The target is the ribonuclease P protein component of Candidatus Uhrbacteria bacterium.

Target sequence: MVPKENRLRKREDFDRIWKQGRSRHGKLLGLRFAPNQDKVGRCGIMVGLKVSKRATRRNHLRRRIREALRREFLPILGAFDVIIMAHPQSAGASYVDIKKELAFLFGKAGLFKKSS

Starting nanobody, numbered sequentially along the chain: DVQLVESGGGLVQPGGSLRLSCAASGRTFSDYIFGWFRQAPGKAREFVVAITRRYIYTDAVSLEGRFTISRDNAKNTVYLQINSLRPEDTAVYYCASLVPDGDNYWFVPSSVDYWGQGTLVTVSS

Here is the predicted structure of the unmutated complex.
Amino acid sequence: MVPKENRLRKREDFDRIWKQGRSRHGKLLGLRFAPNQDKVGRCGIMVGLKVSKRATRRNHLRRRIREALRREFLPILGAFDVIIMAHPQSAGASYVDIKKELAFLFGKAGLFKKSS
Amino acid sequence: DVQLVESGGGLVQPGGSLRLSCAASGRTFSDYIFGWFRQAPGKAREFVVAITRRYIYTDAVSLEGRFTISRDNAKNTVYLQINSLRPEDTAVYYCASLVPDGDNYWFVPSSVDYWGQGTLVTVSS
């Protein structure tokens, strides 16, 4: 479960990210992201019908993405709002595949906390 | 189903302007997300700009302000105005549409539902 303070929930925030953000794409997932004012990284997950028409399959994928975020990426995410969106090819993706792709995408997008 | 037919491509001089048109046939034009991709010789097809019901969005490459997308729902047509044309804008330009899937608004080749045939833009050097 993603901690409450790390959840991207408000429609205004999604709209801002879509209007002002930037994107990075992999084979399985894509990111749309923008800096935020709160200095706490926040994530939202979108898995649509193009991935699977079965709600149980979509929920399984959402859970795998959520768990990867909670365990691996939220602790080191900088002050960004991030929408993670599943490409249709992600329907059969394993946890390991998701973790690898998130690491690649977060790295390419420069989303990790900076040391100085 | 939706069919997309691009027109308006051609040979232009650097610094010139072109307006590309994409005629959409189908019944649900106002709800569909439309966008433009381009493919230069020997390059991958790249995203240029998209228009949804509520927003226009681009990636950083297209933020120079030279590319303007618009739509005319009465004519079922999407336009791409390209100003200050440069030789590197030479490409086949593809109209693309995506049927909305909840809040999924992104344009990547794998998520596109309908492609046009493309219209060639050549900027002479």

All structures and binding effects here are computed rather than measured.

## Mutant 1

What does p.Gly102Tyr do in the binder's CDR3?

Prediction: The calculation disfavors it. Gly102 has no steady target contact, and the mutant has no reliable pose. The loop may need glycine's small size or flexibility. The starting design remains the incumbent.

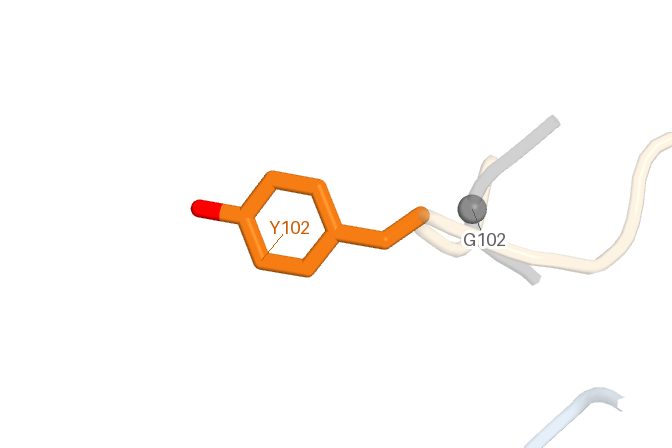
Close-up of p.Gly102Tyr, with old side chains gray, new ones orange and target residues blue, though none is near enough to draw here. Throughout, dashed lines are the polar contacts of just the one model drawn; only those that persist from model to model count as bonds in the text.

## Mutant 2

How does p.Trp106Ile, also in CDR3, fare?

Prediction: It is predicted to stabilize the complex and becomes the incumbent. Tryptophan lies against the target's Trp18, His25, Gly30, Met85, Ala86 and His87, whereas isoleucine keeps only Met85 and His87. A compact, branched hydrophobe may fit this surface more comfortably, despite touching less of it.

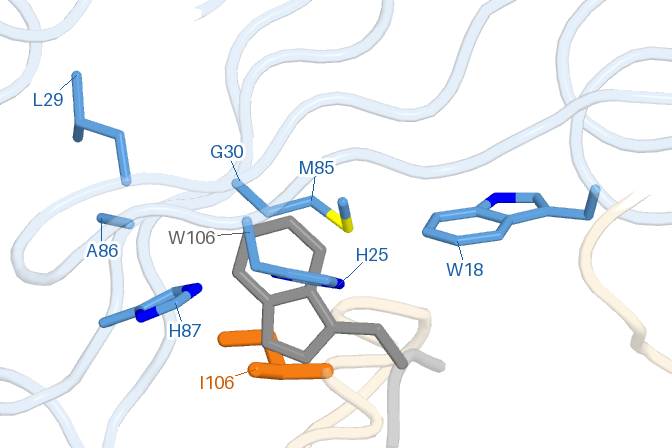
p.Trp106Ile among target Trp18, His25, Leu29, Gly30, Met85, Ala86 and His87.

## Mutant 3

What follows from p.Ile56Thr in CDR2?

Prediction: Predicted affinity falls, and the incumbent stays. Ile56 has no lasting target contact, and threonine only grazes the target's Trp18 and Lys19. The binder's neighboring Tyr55 loses its hydrogen bond to target Asp15, suggesting that isoleucine helps position the loop.

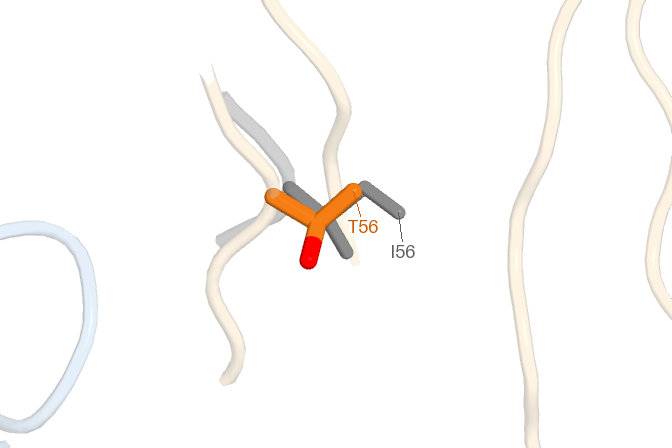
p.Ile56Thr, with no target residue near enough to show.

## Mutant 4

What is the effect of p.Ser111Asp in CDR3?

Prediction: The calculation strongly disfavors it, so serine stays. Ser111 just brushes the target's Lys50. An acid might seem a good partner for lysine, but the mutant cannot be placed with confidence, and the contacts leave the cause unexplained.

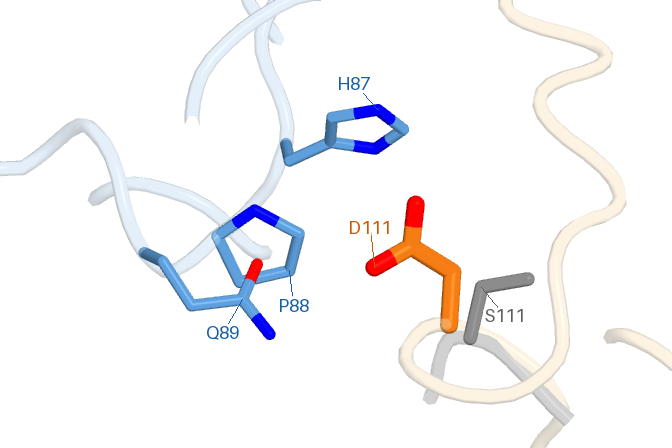
p.Ser111Asp near target His87, Pro88 and Gln89.

## Mutant 5

What happens when p.Tyr57Asp in CDR2 joins p.Asp103Arg in CDR3?

Prediction: Predicted affinity falls sharply, and neither is kept. In the incumbent, Tyr57 rests on the target's Trp18 and Asp103 forms a salt bridge with its Arg11. The mutant's pose is uncertain. Losing the aromatic ring or reversing the charge could each be costly, but their effects cannot be separated.

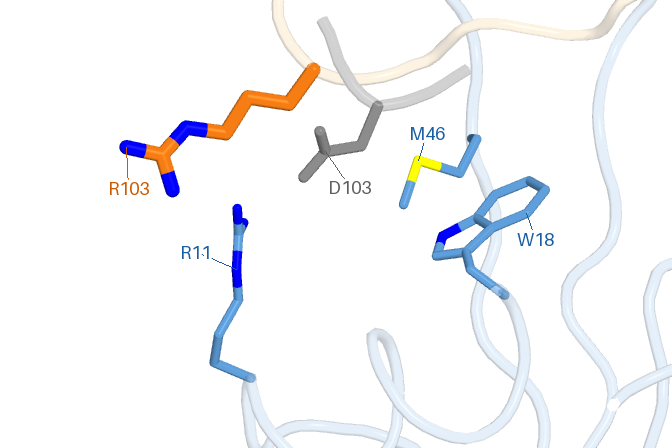
p.Asp103Arg overlaid on the earlier pose, with target Arg11, Trp18 and Met46.

## Mutant 6

How does the charge reversal p.Arg54Asp in CDR2 affect the complex?

Prediction: It is predicted to destabilize it greatly and is dropped. Arg54 sits near the target's like-charged Arg11, yet the aspartate mutant yields no dependable pose. Target Asp15, which forms a salt bridge with Arg54 in the starting design, may repel an acid here.

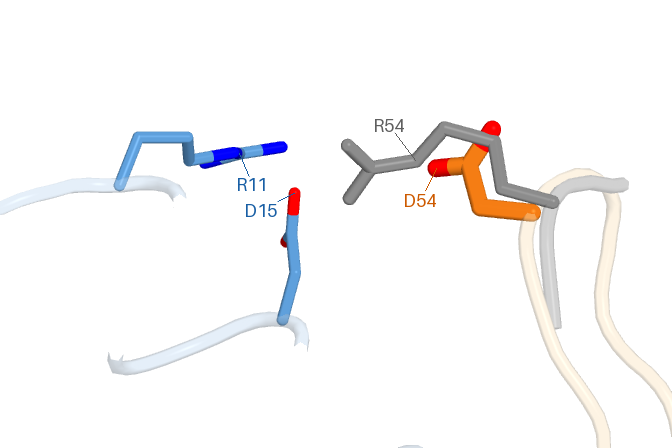
p.Arg54Asp overlaid on the earlier pose, with target Arg11 and Asp15.

## Mutant 7

What does p.Thr58Glu do in CDR2?

Prediction: This mutant is heavily disfavored by the calculation, and the incumbent stands. Thr58 hydrogen-bonds through its backbone to the target's Arg32. Glutamate could in principle do the same, so the contacts do not explain why no convincing pose emerges.

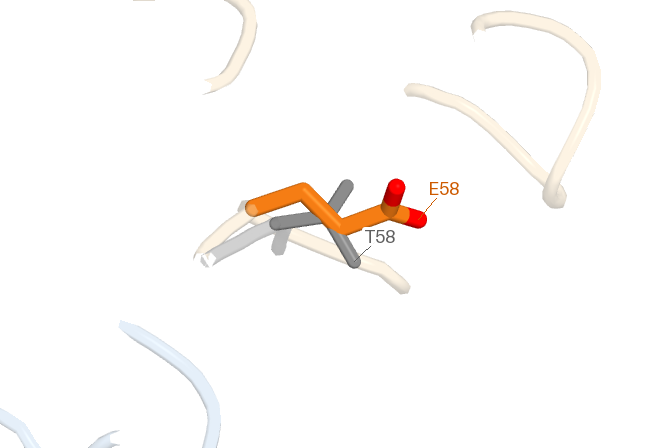
p.Thr58Glu, with no target residue within drawing range.

## Mutant 8

What comes of p.Tyr57Phe in CDR2?

Prediction: Predicted affinity rises sharply, making this the incumbent. Phenylalanine keeps tyrosine's contact with the target's Trp18 and adds one with its Arg32, while binder Ile106 gains target His25. Removing the hydroxyl probably lets the ring settle better against the indole and the arginine side chain.

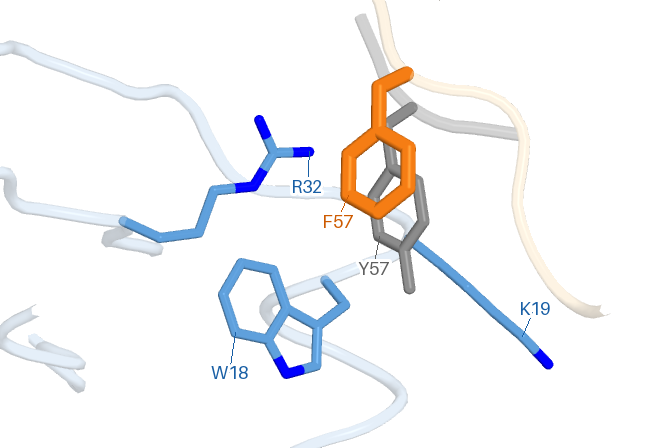
p.Tyr57Phe beside target Trp18, Lys19 and Arg32.

## Mutant 9

How do p.Asp59Tyr in CDR2 and p.Asp113Arg in CDR3 fare together?

Prediction: The pair is predicted to destabilize the complex severely, and both are discarded. Asp59 lies against the target's Ser23 and hydrogen-bonds to its backbone, while Asp113 forms a salt bridge with target Lys50. The mutant has no reliable pose. Removing either acid could be responsible, and arginine may also repel Lys50.

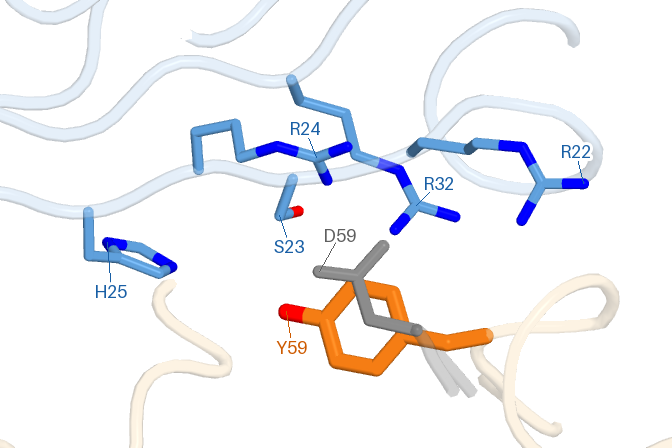
p.Asp59Tyr overlaid on the earlier pose, with target Arg22, Ser23, Arg24, His25 and Arg32.

## Mutant 10

What does p.Gly102Tyr in CDR3 do on the current incumbent?

Prediction: The calculation disfavors it strongly, so glycine remains. Where glycine has no steady partner, tyrosine reaches the target's Gly48 and Leu49, but binder Asn104 loses its hydrogen bond to the backbone of target Ala86. As in mutant 1, the bulky ring may distort the loop.

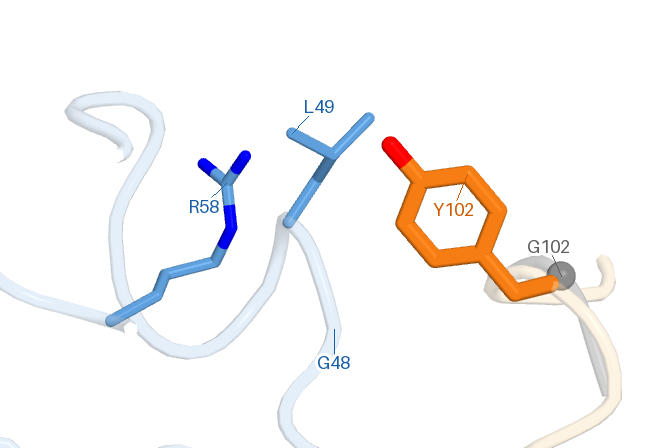
p.Gly102Tyr near target Gly48, Leu49 and Arg58.

## Mutant 11

What is the effect of p.Ile106Phe in CDR3?

Prediction: Predicted affinity drops steeply, and isoleucine is retained. Phenylalanine keeps the target's His25, Met85 and His87 and adds Gly30. However, the binder's Tyr55 loses its hydrogen bond to target Asp15, and its Asn104 leaves target Met46. Like tryptophan, this ring may be too bulky for the rest of the interface to seat well.

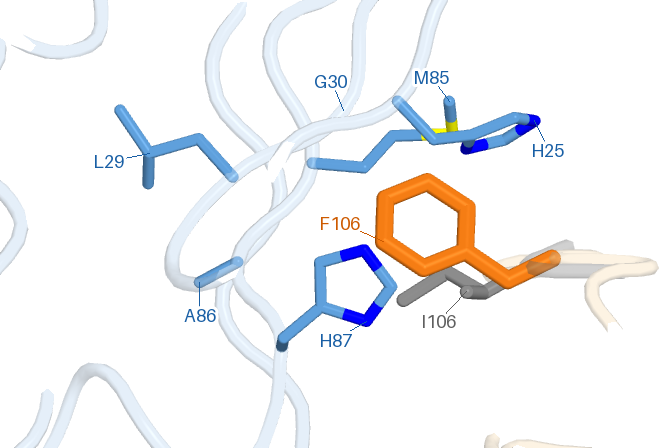
p.Ile106Phe among target His25, Leu29, Gly30, Met85, Ala86 and His87.

## Mutant 12

How does p.Asp59Ile in CDR2 fare?

Prediction: A large destabilization of the complex is predicted, leaving the incumbent unchanged. Isoleucine's side chain cannot reproduce aspartate's hydrogen bond to the backbone of target Ser23, and the pose becomes uncertain. Together with mutant 9, this suggests a need for a small hydrogen-bond acceptor here.

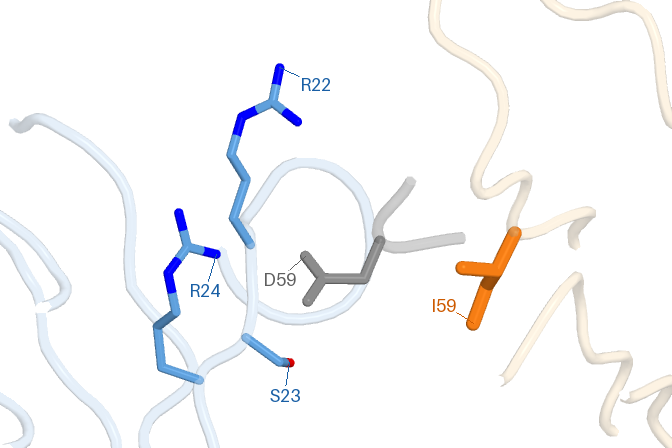
p.Asp59Ile overlaid on the earlier pose, with target Arg22, Ser23 and Arg24.

## Mutant 13

What follows from p.Asn104Tyr in CDR3?

Prediction: It is strongly disfavored by the calculation and is not carried forward. Tyrosine still touches the target's Met46 but lacks asparagine's hydrogen bond to the Ala86 backbone. The binder's Val99 and Asp101 also lose contacts with target Lys50, and Ile106 loses target His25, suggesting that the larger residue shifts CDR3.

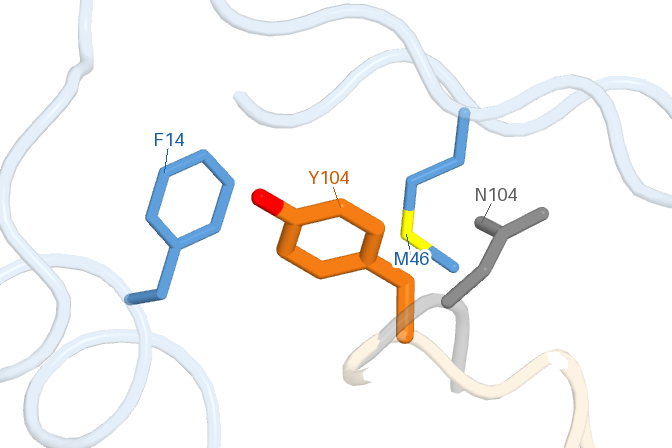
p.Asn104Tyr, with the old binder overlaid on the new pose, near target Phe14 and Met46.

## Mutant 14

What does p.Ile106Val do in CDR3?

Prediction: Predicted affinity falls, so isoleucine stays. Of the target's His25, Met85 and His87, valine keeps only His87. One carbon shorter, it seems to underfill a site that the aromatic residues appear to crowd.

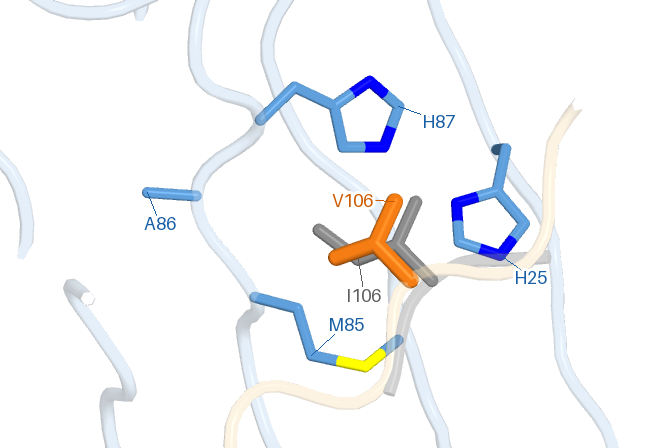
p.Ile106Val beside target His25, Met85, Ala86 and His87.

## Mutant 15

What happens with p.Leu98Glu and p.Tyr105Phe together in CDR3?

Prediction: The calculation favors the pair, which becomes the incumbent. Leu98 has no steady target contact, whereas glutamate lies against the target's Lys50, plausibly helped by opposite charge. Phe105 keeps tyrosine's contact with target Trp18. Neither substitution can be credited alone.

Elsewhere, the binder's Arg54 and Ser111 gain packing against target Arg11 and Lys50, respectively. Its Tyr55 and Asp101 lose hydrogen bonds to target Asp15 and the Lys50 backbone, and Phe57 leaves target Arg32.

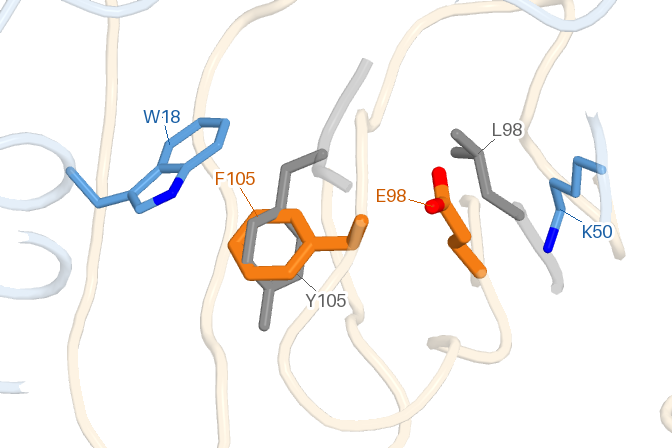
p.Leu98Glu and p.Tyr105Phe with target Trp18 and Lys50.

## What the target wants

The best design carries p.Tyr57Phe, p.Leu98Glu, p.Tyr105Phe and p.Trp106Ile. The calculation favors it greatly over the start and models its interface with confidence.

Final sequence: DVQLVESGGGLVQPGGSLRLSCAASGRTFSDYIFGWFRQAPGKAREFVVAITRRYIFTDAVSLEGRFTISRDNAKNTVYLQINSLRPEDTAVYYCASEVPDGDNFIFVPSSVDYWGQGTLVTVSS

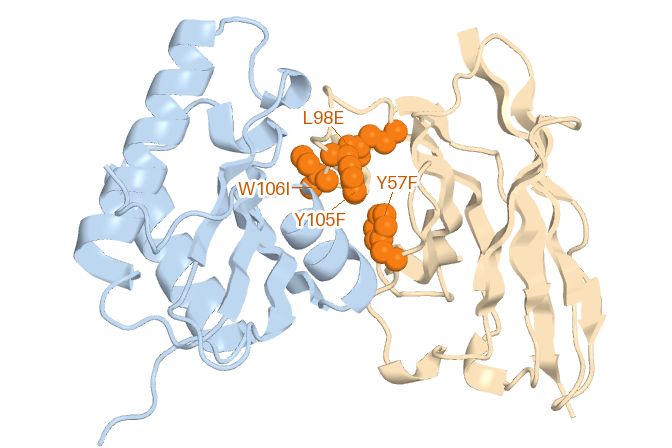
The final complex, with the target pale blue, the binder pale orange and side chains that differ from the start as orange spheres.

The predictions favor aromatic binder residues around the target's Trp18: Tyr55, Phe105 and Phe57, the last clearly preferred to tyrosine. Against target Met85 and His87, they favor a medium, branched hydrophobe at binder position 106, with isoleucine ahead of tryptophan, phenylalanine and valine. Binder Val108 covers target His25 and His87.

Around these contacts, the favored design pairs its Arg54 with target Asp15 and its Asp59 with the target's Ser23 backbone. Binder Glu98 and Asp113 meet target Lys50, though neither is tested alone.

The predictions argue against acids at binder positions 54, 58 and 111, tyrosine in place of Gly102 or Asn104, threonine at 56 and hydrophobic replacements for Asp59. They do not reward extra contacts at one position when the rest of the interface loosens.